# An antibody Fv against Gene 25-like lysozyme, one side chain at a time

Our target is Gene 25-like lysozyme from Pseudovibrio: MVELEFRKALFQAIHAKSSLKPYLGDPLRVFDGVPRGAQLPYATLETLTTQLLTGHLEEGGRLNGSLGIYSRHSDRSQTLETLSLLNEVLEAGITPPSGLQVAGLTLTETSCRRLADGRTWYGRVKFSVLLQSVEP

We start from this antibody Fv: VH: QVQLVQSGAEVKKPGASVKVSCKASGYTSIRSHVHWVRQAPGQGLEWMGRIFIKNVRTKYAPRLQDRVTMTRDTSTSTVYMELSSLRSEDTAVYYCAREEDDLSPYWGQGTTVTVSS VL: DVVMTQSPLSLPVTLGQPASISCKSSQSLVDSNGITFLNWFQQRPGQSPRRLIYWASNRDSGVPDRFSGSGSGTDFTLKISRVEAEDVGVYYCMQILDDPYTFGQGTRLEIK

Folding the sequences together gives this model.
Amino acid sequence: MVELEFRKALFQAIHAKSSLKPYLGDPLRVFDGVPRGAQLPYATLETLTTQLLTGHLEEGGRLNGSLGIYSRHSDRSQTLETLSLLNEVLEAGITPPSGLQVAGLTLTETSCRRLADGRTWYGRVKFSVLLQSVEP
Amino acid sequence: QVQLVQSGAEVKKPGASVKVSCKASGYTSIRSHVHWVRQAPGQGLEWMGRIFIKNVRTKYAPRLQDRVTMTRDTSTSTVYMELSSLRSEDTAVYYCAREEDDLSPYWGQGTTVTVSS
Amino acid sequence: DVVMTQSPLSLPVTLGQPASISCKSSQSLVDSNGITFLNWFQQRPGQSPRRLIYWASNRDSGVPDRFSGSGSGTDFTLKISRVEAEDVGVYYCMQILDDPYTFGQGTRLEIK
Repeated sequence: MVELEFRKALFQAIHAKSSLKPYLGDPLRVFDGVPRGAQLPYATLETLTTQLLTGHLEEGGRLNGSLGIYSRHSDRSQTLETLSLLNEVLEAGITPPSGLQVAGLTLTETSCRRLADGRTWYGRVKFSVLLQSVEP
Repeated sequence: QVQLVQSGAEVKKPGASVKVSCKASGYTSIRSHVHWVRQAPGQGLEWMGRIFIKNVRTKYAPRLQDRVTMTRDTSTSTVYMELSSLRSEDTAVYYCAREEDDLSPYWGQGTTVTVSS
Repeated sequence: DVVMTQSPLSLPVTLGQPASISCKSSQSLVDSNGITFLNWFQQRPGQSPRRLIYWASNRDSGVPDRFSGSGSGTDFTLKISRVEAEDVGVYYCMQILDDPYTFGQGTRLEIK
């Protein structure tokens, strides 16, 4: 399944980014489904959806996702630094699912804001990946 | 090519301290970890700890925690490991290893420290 | 501390034949995302250690494809499909899941 293979490759790429350890811990606190009582700061995969391209049955499709960062640092700096490193992971490229190749990757949003609780900084990066069949 | 060059061999008496240096001879990222690993004669490897260069964040192996200190000088691209209250069982070759994002770590040549009365 | 146990501790091998080294951890090294926090290192005579395999099965850059790693959970294997003279040395597994990082005792590979 394309989403599952991409998710696995994404988490491997994030864990290879050793410079994230001072921010997200060692091993990195990056989740798909945040465990109860998770220590801050952490990152989480928020969405991952596939959009098939009409008339291109042999192509994979467009994969859209977002990563969220939660932190209770006194200012936005820790969240922004973590976002910058996650942007580098995405821009370096993610190993494509079996039988597919990455035709393009776009970072569609990077944002950082304080949540309504007044204590938590929330960072988000949204991305879009065009996947195509590997030609024989 | 980046090379890690460590300071020369040392002979110390029990109770003394030793400070080993590890200098990079090329471009290195400040977003890197330097690990220290030692190897007693004829023995295996022991991880001693790590330091993150950018903010000097350290983590030490618990059984060495009260005797080891790691520091760095970014102006000279050098990391230091100091081990105090030396004992004969601290006789070993001490290695530094630099870990950067997505790269295989590169290692210094090793520094022999001999603790004898 | 996570205890890493290697076997055999000494491994004489005929040139050109396969070799297999086992490593066992006192606790699981795999996380819920399928990442296994185990590395393999080679130390040739008189040299510094060199990482061969990271996360149980991924070869580092420049490592020949005759080296492969496998395993999950607590049981891990490093294989050399055809041993060459340059493979002489000591091989260590290392866990990086939990501080302090810990190594196995080492396996000395020699050509017989």

Every structure and binding outcome we discuss is a computer prediction, and none has been measured.

## VL CDR3 and the VH loops

Our first candidate changes L to F at position 97 of VL, numbering each chain sequentially. Owing to this mutation, the modelled complex strengthens. Leucine only grazes the target's P27, whereas phenylalanine rests against it, and an aromatic face on a proline ring is a plausible source of the gain. We carry it forward in the running best.

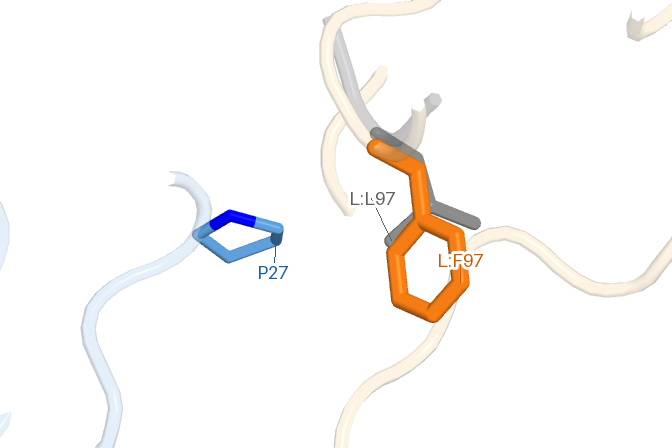
L to F at VL position 97 beside the target's P27, with the old side chain gray, the new one orange and the target blue. Throughout, dashed lines are the polar contacts of just the one model drawn; the discussion ignores those that don't recur across predictions.

We evaluate R to T at position 31 of VH, which hurts predicted binding. Arginine forms a salt bridge with the target's E88 and lies against L85, while threonine merely brushes the target's S19. Those arginine contacts seem worth the cost of sitting near the target's positive K17, so it stays.

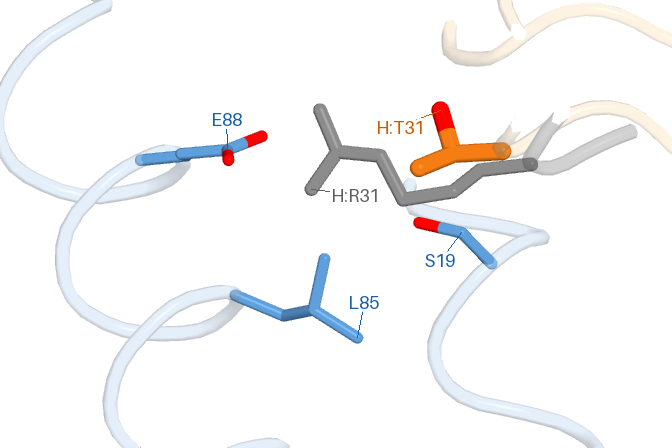
R to T at VH position 31, with the target's S19, L85 and E88.

With R to Q at position 57 of VH in place, predicted binding rises. Both side chains lean on the target's P22 and hydrogen-bond to its backbone, so the contacts do not explain the gain. Glutamine joins the running best.

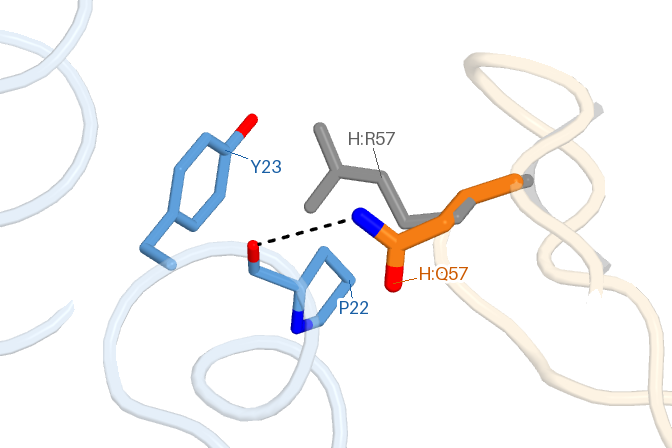
R to Q at VH position 57, with the target's P22 and Y23.

In the presence of D to E at position 101 of VH, modelled binding appears greatly diminished. Aspartate pairs with the target's K17 and hydrogen-bonds to the backbone of S18 and S19. Glutamate keeps the salt bridge but loses those backbone bonds and approaches the target's negative E88. Next door, VH D102 loses its backbone bond to the target's A16. One extra methylene apparently spoils the fit, and we keep aspartate.

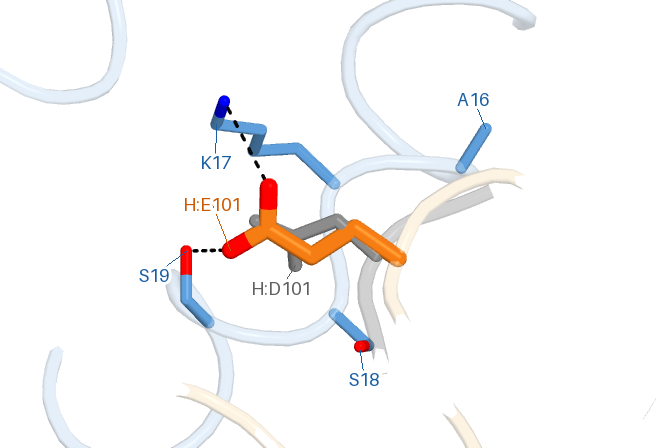
D to E at VH position 101, with the target's A16 through S19.

## The CDR1 and CDR3 loops of both chains

Now we have the binder carrying I to S at position 35 of VL, which falls far below the running best in predicted binding. Isoleucine nestles against the target's Q12 and H15, which serine hardly reaches, and VL F37 also loses its hold on the target's P27. Even these polar target residues seem to want a nonpolar surface to lie on. Isoleucine remains.

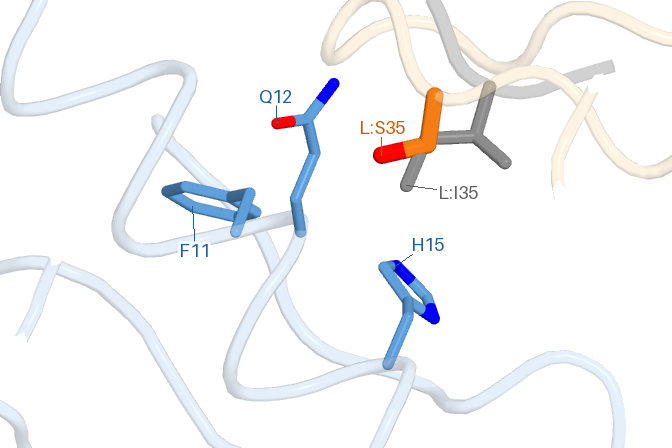
I to S at VL position 35, with the target's F11, Q12 and H15.

Here we examine F to W at position 97 of VL. Computed binding is essentially unaffected. In the current model, phenylalanine only skims the target's D26 and P27, and tryptophan sits more fully on P27. The larger ring brings no evident benefit, so phenylalanine stays.

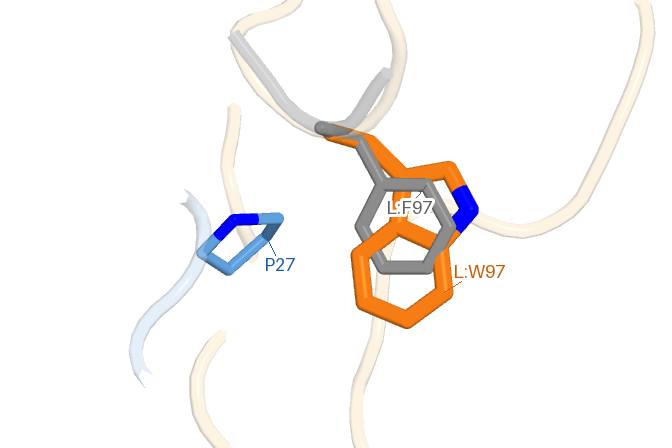
F to W at VL position 97, with the target's P27.

After I to T at position 30 of VH, the modelled complex holds together much as before. Neither residue makes a lasting contact with the target, which probably explains the indifference. The running best is unchanged.

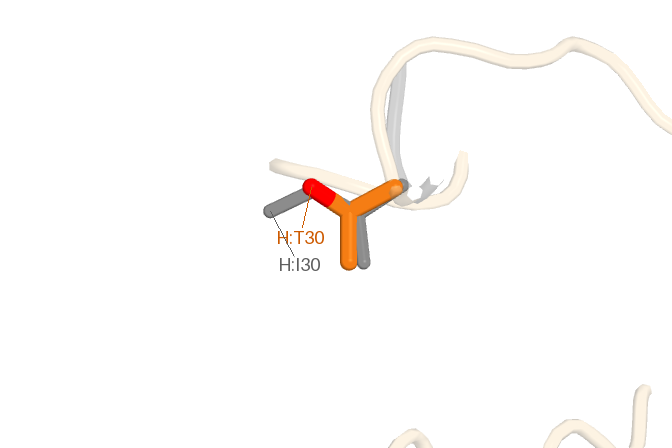
I to T at VH position 30, with no target residue near enough to draw.

We next evaluate D to Y at position 101 of VH, which hurts predicted binding badly. Tyrosine lies against the target's K17 and A92 but gives up the salt bridge and the hydrogen bonds to S18 and S19. VH D102 loses its bond to the target's A16, and VH H33 parts from the target's K21. New polar contacts from VH R31 apparently cannot compensate, and we set this candidate aside.

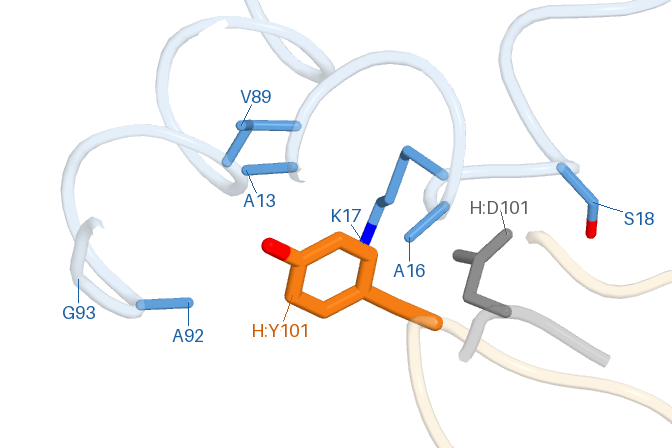
D to Y at VH position 101, with target residues including A16, K17, S18 and A92.

## VL CDR1 and VH CDR3

With F to T at position 37 of VL in place, predicted binding falls sharply. Phenylalanine spans the target's H15 and P27, while threonine holds on to neither. VL N33 now settles against H15, but that seems a poor substitute for a broad ring, so we retain phenylalanine.

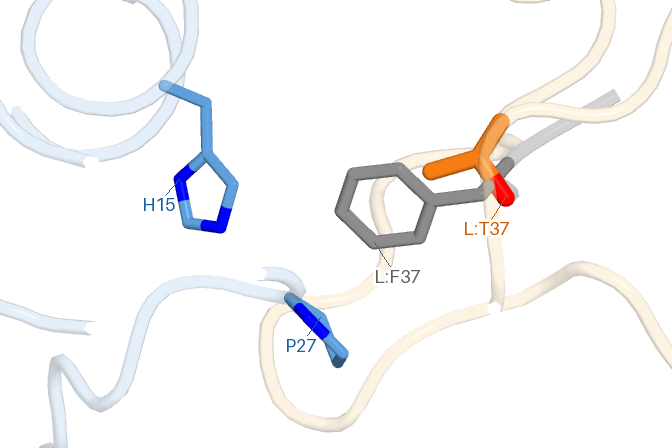
F to T at VL position 37, with the target's H15 and P27.

In the presence of D to N at position 31 of VL, modelled binding appears enhanced. Both residues hydrogen-bond to the target's H15, and elsewhere VH K54 actually loses a salt bridge to the target's E81, so the contacts offer no clear reason. Perhaps a neutral amide is cheaper to shield from water than a carboxylate. This candidate becomes the running best.

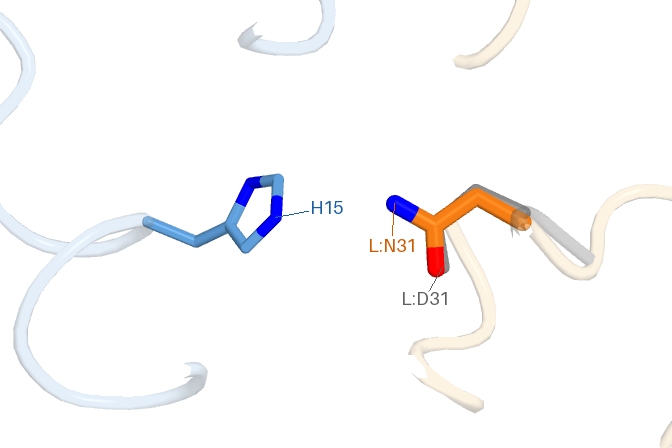
D to N at VL position 31, with the target's H15.

Consider the binder carrying D to F at position 101 of VH, which is predicted to underperform the running best by a wide margin. Phenylalanine still touches the target's K17, but its ring cannot supply the salt bridge or the hydrogen bonds to S18 and S19. The bond from VH D102 to the target's A16 goes, as does the salt bridge from VH E99 to the target's K21. Bulk seems unable to replace this polar network, and aspartate stays.

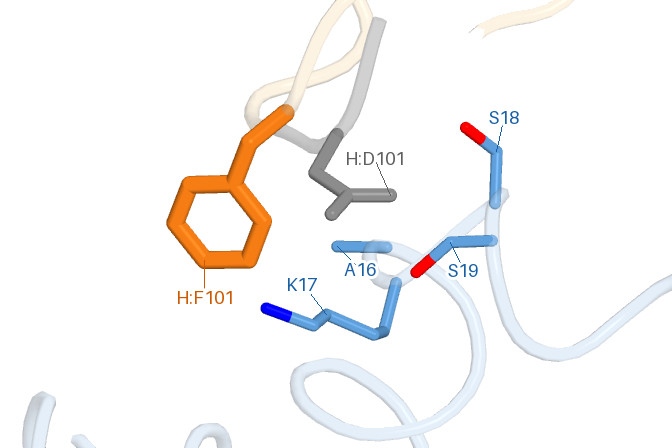
D to F at VH position 101, with the target's A16 through S19.

Here we examine N to K at position 31 of VL. Computed binding is greatly diminished by it. Lysine lies along the target's P27 instead of hydrogen-bonding to H15, and VL N33 loses its bond to the backbone of the target's V30. Recall that aspartate and asparagine both make the H15 bond, which suggests a site sized for a short polar group. We keep asparagine.

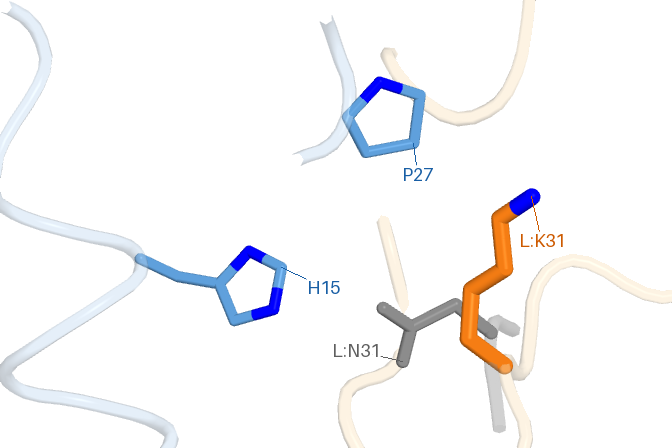
N to K at VL position 31, with the target's H15 and P27.

Following S to I at position 32 of VL, the modelled complex stays about as strong. Serine has only glancing contact with the target's R7, V30 and F31. Isoleucine rests on that F31, and VH K54 regains its salt bridge to the target's E81. Notice that added contacts need not improve the prediction. Serine remains.

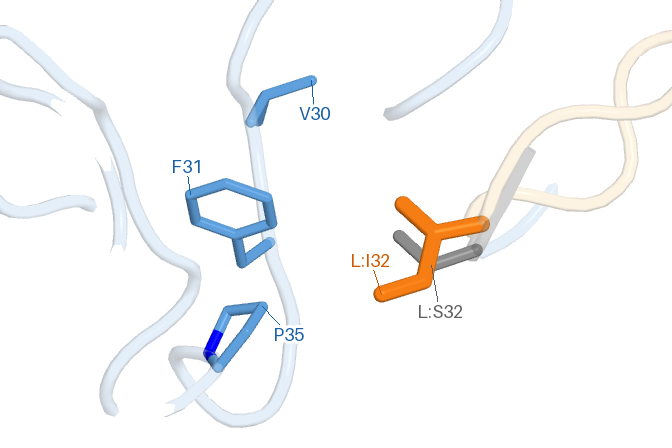
S to I at VL position 32, with the target's V30, F31 and P35.

## The loops facing the target's P27, P22 and K17

We evaluate I to T at position 96 of VL, which neither helps nor hurts predicted binding appreciably. Both side chains just graze the target's D26 and P27, so little seems to depend on them. Elsewhere, VH K54 pairs with the target's E81 and VL F37 slips off the target's H15. We leave the running best as it is.

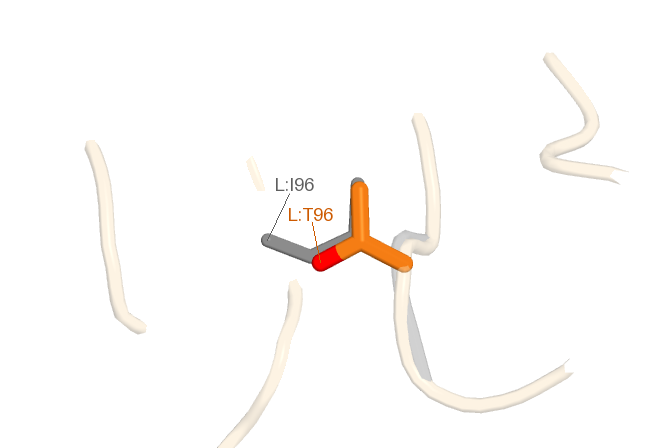
I to T at VL position 96, with no target residue near enough to draw.

With F to N at position 37 of VL in place, predicted binding drops steeply. The ring's contacts with the target's H15 and P27 vanish, and the disturbance spreads: VL N31 loses its bond to H15, and VH E99 lets go of the target's S18 and K21. Asparagine and threonine together suggest that a small polar residue cannot fill this space. Phenylalanine stays.

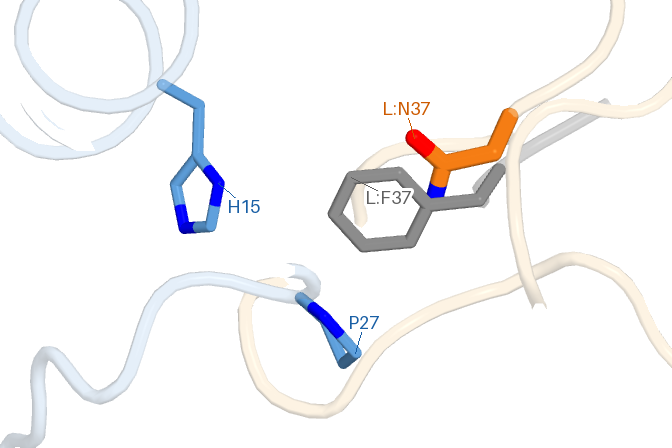
F to N at VL position 37, with the target's H15 and P27.

In the presence of F to Y at position 52 of VH, modelled binding appears largely unaffected. Phenylalanine covers the target's S19 and P22, and tyrosine keeps only P22. The ring against proline may be the part that matters. We continue with phenylalanine.

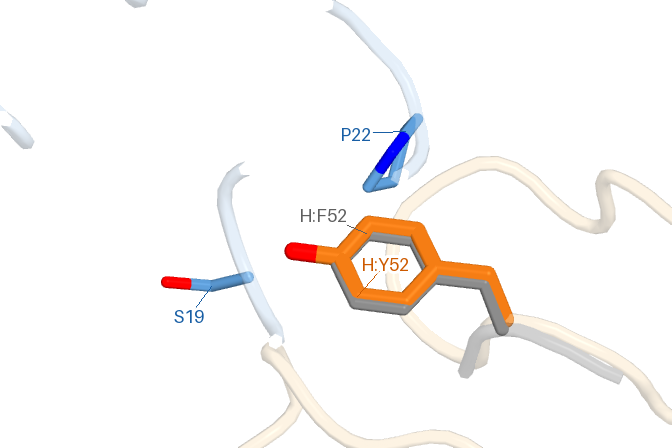
F to Y at VH position 52, with the target's S19 and P22.

Now take the binder carrying D to S at position 101 of VH, which trails the running best by a long way in predicted binding. Serine scarcely reaches the target's A16 and K17, losing the salt bridge and the bonds to S18 and S19. Once again, VH D102 loses its backbone bond to A16. Being small and polar is apparently not enough, so we keep aspartate.

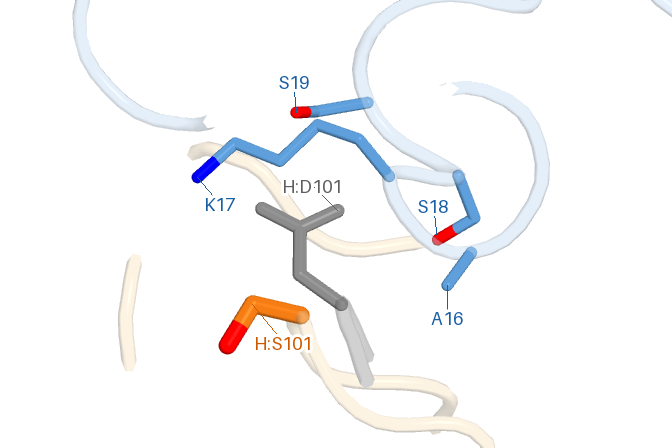
D to S at VH position 101, with the target's A16 through S19.

## The whole interface

The best design overall combines L to F at position 97 of VL, R to Q at position 57 of VH, and D to N at position 31 of VL. It is predicted to bind far better than the start, and its interface is modelled with confidence.

Here is its sequence: VH: QVQLVQSGAEVKKPGASVKVSCKASGYTSIRSHVHWVRQAPGQGLEWMGRIFIKNVQTKYAPRLQDRVTMTRDTSTSTVYMELSSLRSEDTAVYYCAREEDDLSPYWGQGTTVTVSS VL: DVVMTQSPLSLPVTLGQPASISCKSSQSLVNSNGITFLNWFQQRPGQSPRRLIYWASNRDSGVPDRFSGSGSGTDFTLKISRVEAEDVGVYYCMQIFDDPYTFGQGTRLEIK

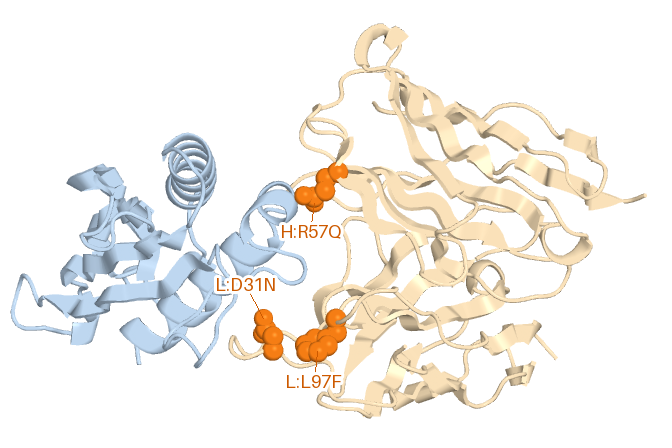
The final complex, with the target pale blue, the binder pale orange and the side chains that differ from the start as orange spheres.

So what does this target want? The predictions favor aspartate at VH position 101, where its charge and length appear to suit the target's K17, S18 and S19 while preserving the neighboring backbone bond to A16. Around the target's Q12, H15 and P27, they favor substantial nonpolar side chains, namely VL I35 and F37, alongside a short, neutral hydrogen-bonding partner for H15, VL N31.

They also favor arginine at VH position 31, reaching the target's E88, and glutamine over arginine at VH position 57. Near the target's prolines, either aromatic ring tried serves at VL position 97 and at VH position 52. VH position 30 and VL positions 32 and 96 tolerate the mutations we have seen.

What the predictions discourage is lengthening, shrinking or adding a ring at VH D101, putting small polar residues at VL positions 35 and 37, and placing lysine at VL position 31.